Nanobody mutations against a Bacillota DUF1659 protein

The target was a DUF1659 domain-containing protein from Bacillota: MAGWGGDFMAVDAIPVTSVLVARFAVGLDGEGNPVFRTRRWSNVKPEAADQAVYDAALALAGLQVHPLNAVQRQVTSELVEA

The starting nanobody, numbered sequentially along its chain, was: EVQLLESGGGEVQPGGSLRLSCAASGFTFSLYVMSWYRQAPGKQREWVSIILILGSTYYAESVKGRFTISRDNAKNTLYLQMSSLRAEDTAVYYCARNKEGDDDEYRSEPDYWGQGTLVTVKP

Backbone model:
């Protein structure tokens, strides 16, 4: 934004929440389409490394029988002046 | 633009083998469920096989044990290895990309299709 805020303003993104999202294949419908169910865990520390979050997802997937299809991380950040 | 291009079809004797390929472009291949369908003359298109993002595979009962689906994410290519082919396997084979969703529960249907490659198993 040219001219807006100039050199007096910088914006940082501060992660405040991190949610592990895992999708599992719970079956096929009558036309061969997989049906997916999403599980969420909201207690992931915002500063945790992506590898640690992925390893946690694999460990949690091992506690149930449905094949894991996808692992995602949803991060909410607060945008603040620096 | 999403593009799927099948190849590897042809004529084969009963009991023979073929390997189909599907070259994908225009999307991040490794993030999508991919599938094979087929359509014989005068019949409805039917599901053949599907491979999930993390590698789990499923097969229609009619091809189980004879066909193997696989993917190479580095080459953006989906494969179907067909063995012990029978006359009833004669069809146009289609590569499909299954759509992704973010609902708590969703059905992953095909949203893009290739042009197809013909497999003919001689009588």

Structures and outcomes were computed rather than measured, with each effect reflecting how a predicted interface was rated.

The first candidate, L54I in CDR2, was a far poorer predicted binder than the starting design. L54 had rested against target L68 and N69, whereas the mutant could not be placed reliably. Isoleucine branches closer to the backbone, but there were no contacts to show whether that mattered.

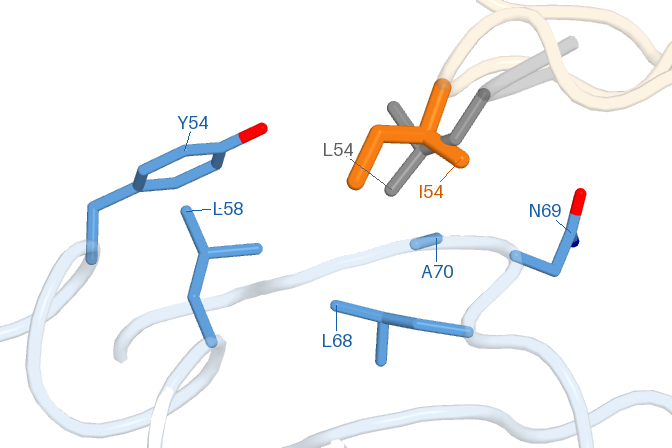
L54I beside target Y54, L68 and N69, with the old side chain gray, the new one orange and target residues blue. Dashes in these pictures mark polar contacts in a single prediction; the text goes by what most predictions agree on, which may be fewer bonds.

S108T/E109Y in CDR3 gave a poorer predicted binder. S108 had shared a backbone hydrogen bond with target P34 and fitted against P34 and F36, while E109 only grazed target N33. No dependable pose emerged, and either larger side chain may have crowded the loop.

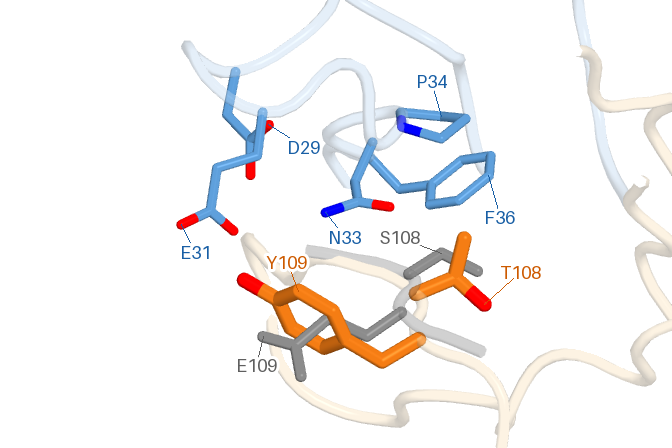
S108T/E109Y near target N33, P34 and F36.

With L54G/E109D, the nanobody was a poorer predicted binder. G54 made a backbone hydrogen bond with target N69 but gave up leucine's packing against L68 and N69. D109 sat more closely against target N33, which apparently did not compensate.

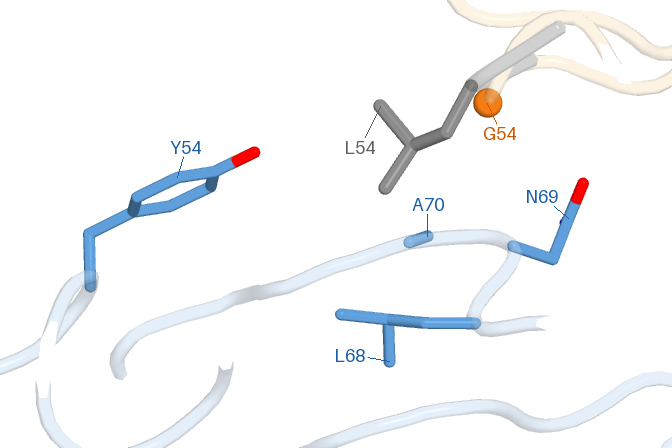
L54G with target L68, N69 and A70.

V33M/R107Y also made a poorer predicted binder. V33 in CDR1 had touched target F36, and R107 in CDR3 had formed a salt bridge with target D29, which tyrosine cannot do. The mutant's placement was uncertain, and the two effects could not be separated.

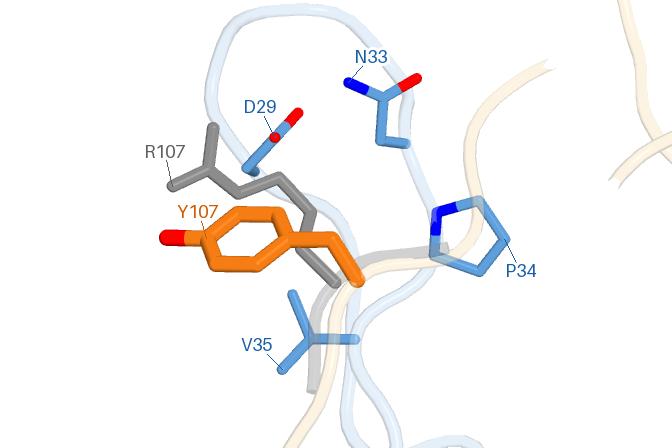
R107Y near target D29, N33 and V35.

Y106R in CDR3 produced a far poorer predicted binder. Y106 had lain against target R23 and F36, pairing its backbone with that of F36. The mutant had no trustworthy pose, perhaps because arginine removed the aromatic packing and brought a positive charge next to target R23.

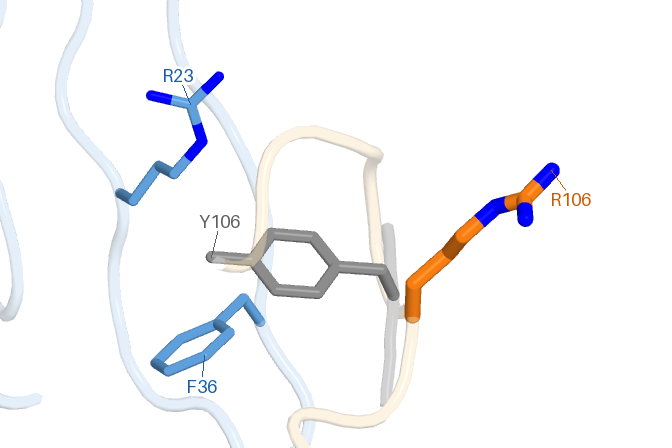
Y106R beside target R23 and F36.

V33Y/R107L was a much poorer predicted binder, so the starting design remained the current lead. This pair again enlarged the residue facing target F36 and removed the charge facing target D29. Either could account for the absence of a reliable pose.

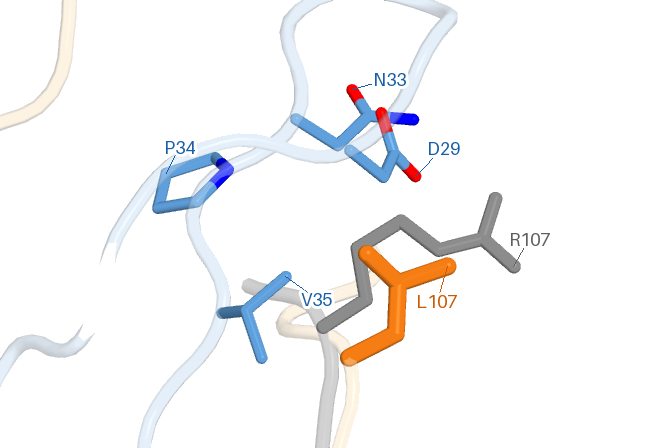
R107L with target D29, N33 and V35.

L54I/Y58F, both in CDR2, gave a better predicted binder and became the current lead. I54 touched target Y54, L68 and N69 and formed a backbone hydrogen bond with N69. Y58 had leaned on target L28, whereas F58, lacking the hydroxyl, met target P67. Elsewhere, binder Y37 and G101 gained hydrogen bonds to target E31 and R23, respectively, and binder D103 lost one to target T38. Since L54I alone had been harmful, Y58F probably made the difference, by itself or by helping isoleucine fit.

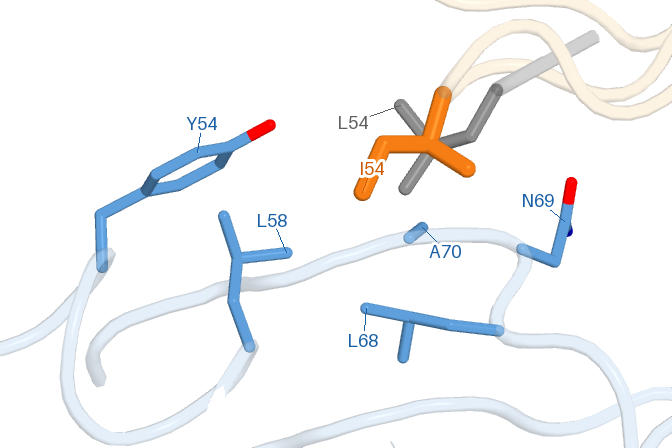
L54I among target Y54, L68, N69 and A70.

Adding I53R/G101R made a better predicted binder, and both mutations were kept. R53 in CDR2 retained isoleucine's backbone hydrogen bond to target N69 and its packing against N69 and A70, but came near the like charge of target R23. R101 in CDR3 only brushed R23, to which glycine had been hydrogen bonded. Binder I54 also lost its backbone bond, and binder R107 lost a salt bridge with target E31. These contacts did not explain the improvement.

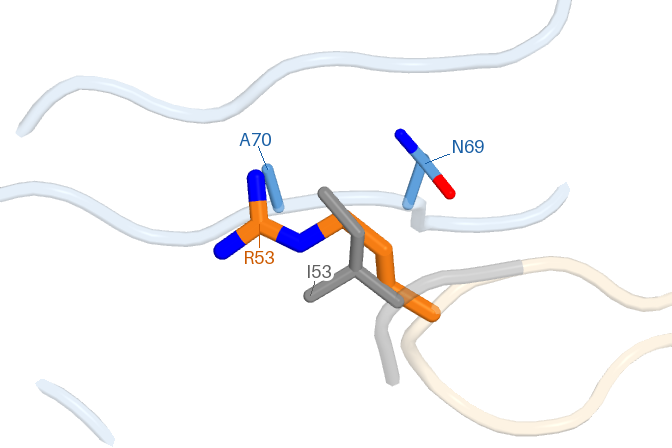
I53R next to target N69 and A70.

The N98Y candidate was a better predicted binder and took over as the current lead. N98, early in CDR3, had scarcely reached target N33 and P34. Tyrosine lay against target G32 and P34 and hydrogen bonded to the G32 backbone, so its longer side chain seems to have filled a gap. Binder I50 also gained contact with target L28, and binder R107 bonded to the backbone of target N33.

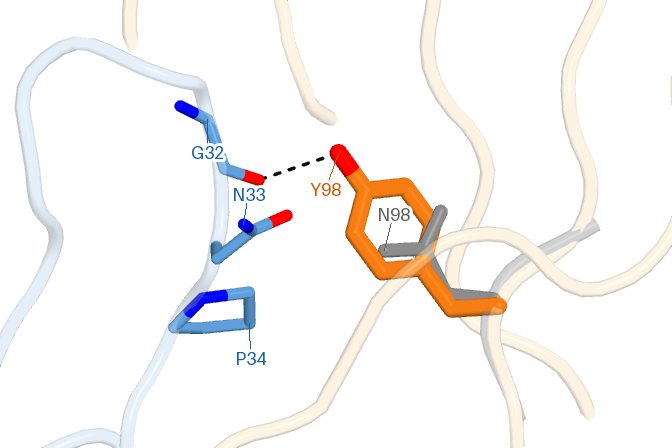
N98Y with target G32, N33 and P34.

L52S/D104E was a far poorer predicted binder than the current lead. L52 in CDR2 had covered target F36 and N69, while D104 in CDR3 had paired its backbone with target T38 and formed a salt bridge with target R40. The mutant could not be positioned with confidence. Serine may have left a hydrophobic gap, or the longer glutamate may have misplaced the charge.

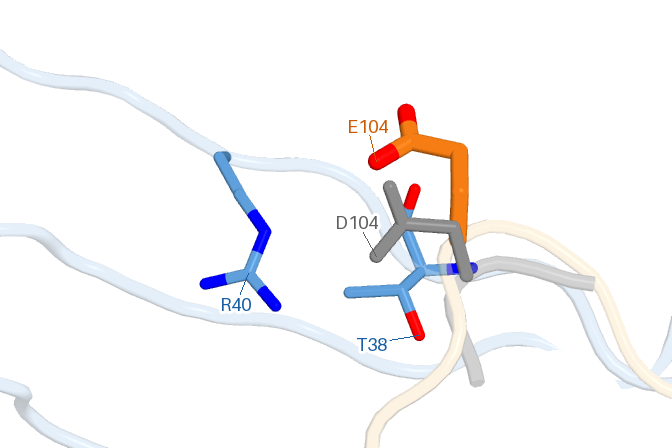
D104E beside target T38 and R40.

E105Y in CDR3 left the nanobody about as good a predicted binder as before, and was not adopted. Tyrosine kept the contact with target V35 and replaced the salt bridge to target R37 with packing against that residue. The exchange appeared roughly even, suggesting that this charge pair was dispensable.

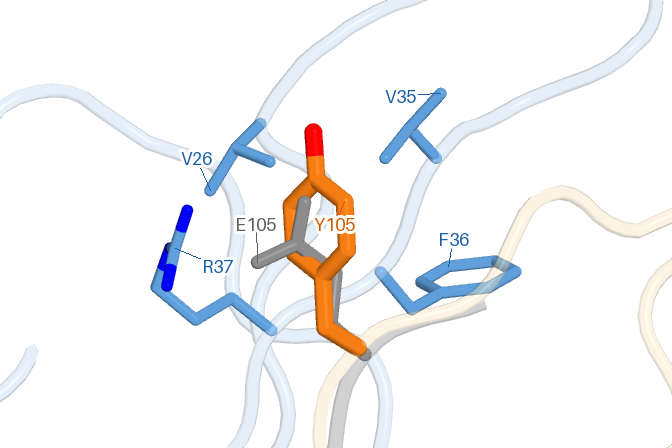
E105Y near target V35, F36 and R37.

L52F/D104P yielded a much poorer predicted binder. F52 kept target F36 and reached A25 and P34, but left N69. P104 preserved one backbone hydrogen bond with target T38 while losing the other T38 contacts and the salt bridge with target R40. That loss is a plausible cause, although the bulkier F52 may have contributed.

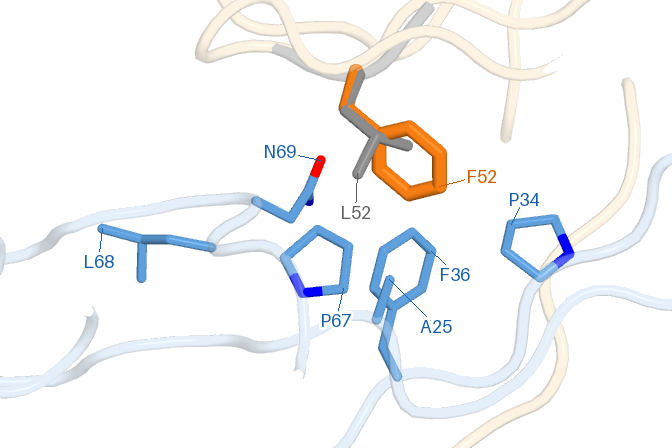
L52F among target A25, P34, F36 and N69.

With Y98D, the candidate was a far poorer predicted binder. Y98 had engaged target G32 and P34, and no convincing pose survived its replacement. Aspartate is probably too short for that packing and cannot donate tyrosine's hydrogen bond. Its charge may also suit this stretch poorly, given the acidic target residues D29 and E31.

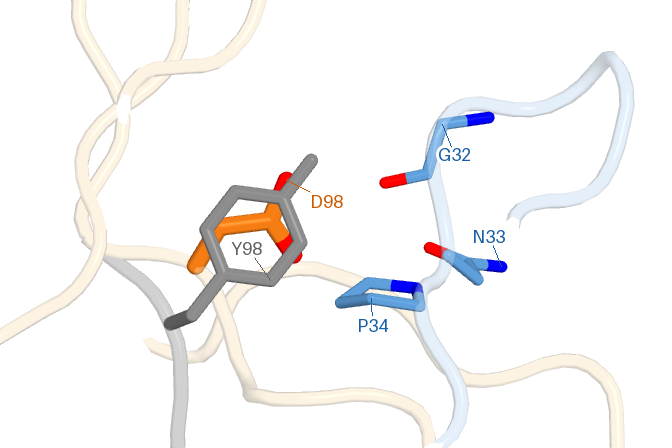
Y98D laid onto the earlier design's pose, with target G32, N33 and P34.

F58V/S108M made a much poorer predicted binder. F58 had by then been resting on both target L28 and P67, and the smaller valine hardly reached either. Binder W47, I50 and I54 each lost some packing as well. M108 kept serine's contacts with target P34 and F36, which points toward F58V as the cause, though neither mutation was tried alone.

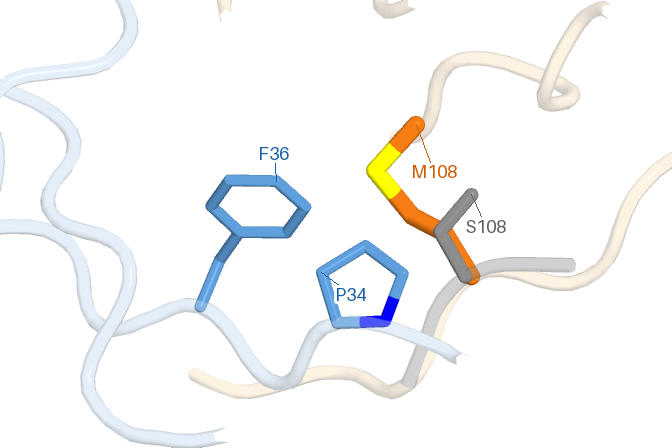
S108M beside target P34 and F36.

S56R/P110L was a poorer predicted binder. R56 in CDR2 settled against target P67, which serine had only skimmed, while L110 in CDR3 lost proline's faint contact with target N33. These small shifts did not explain the decline, though removing proline may have loosened the loop.

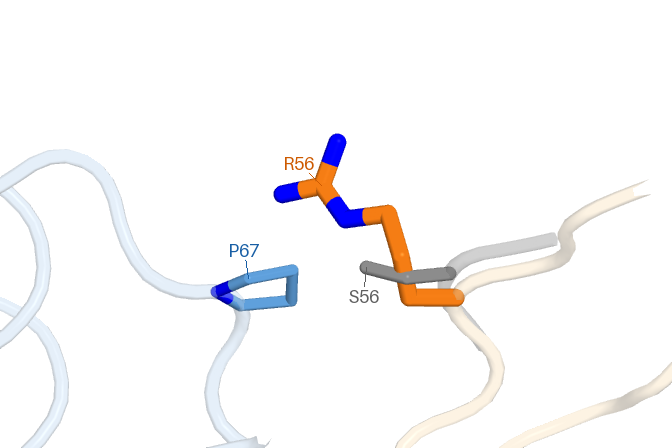
S56R next to target P67.

I54L/K99E gave a comparable predicted binder, and the current lead stayed unchanged. L54 kept the packing against target L68 and N69 but not A70. Position 99 in CDR3 made no lasting target contact with either charge, which may be why the reversal was tolerated.

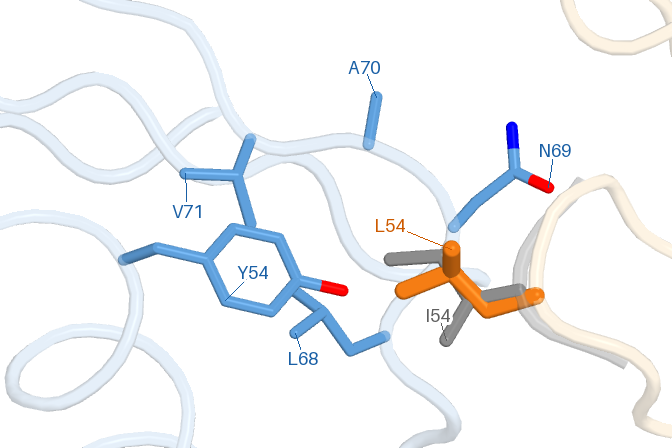
I54L with target L68, N69 and A70.

The best design carried I53R/L54I/Y58F/N98Y/G101R. It was a far better predicted binder than the start, with a confidently modelled interface.

Its sequence was: EVQLLESGGGEVQPGGSLRLSCAASGFTFSLYVMSWYRQAPGKQREWVSIILRIGSTFYAESVKGRFTISRDNAKNTLYLQMSSLRAEDTAVYYCARYKERDDDEYRSEPDYWGQGTLVTVKP

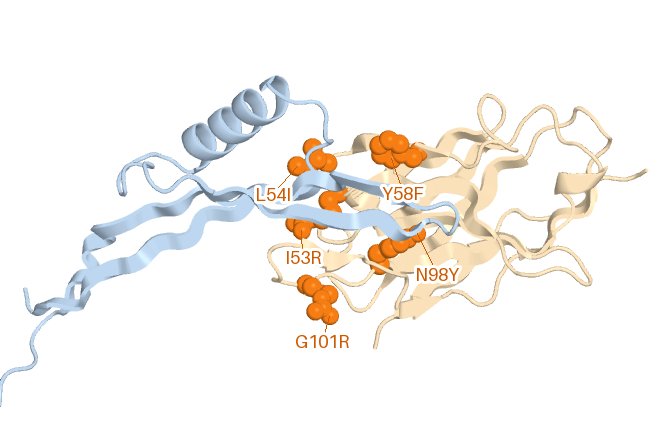
The final complex, with the target pale blue, the binder pale orange and the side chains that differ from the start as orange spheres.

The predictions favored a CDR3 running along the target's strand, with the backbones of binder D104, Y106 and S108 paired to target T38, F36 and P34. The clearest side-chain preferences were for tyrosine at binder position 98, against target G32 and P34, and at 106, against target F36. The best design also kept aspartate at 104 facing target R40, arginine at 107 facing target D29 and a small serine at 108, though these were only tested in paired mutations. Binder position 105 accepted glutamate or tyrosine.

In CDR2, the predictions favored hydrophobic packing: leucine at 52 against target F36, isoleucine or leucine at 54 against target L68 and N69, depending on the other mutations present, and phenylalanine at 58 against target L28 and P67. Binder framework residues Y37 and W47 added contacts around target E31. The clearest changes to avoid were Y98D and Y106R. Candidates that shrank binder positions 52, 54 or 58, or enlarged 33, 52 or 108, were also poorer predicted binders, although each carried a second mutation that could share the blame.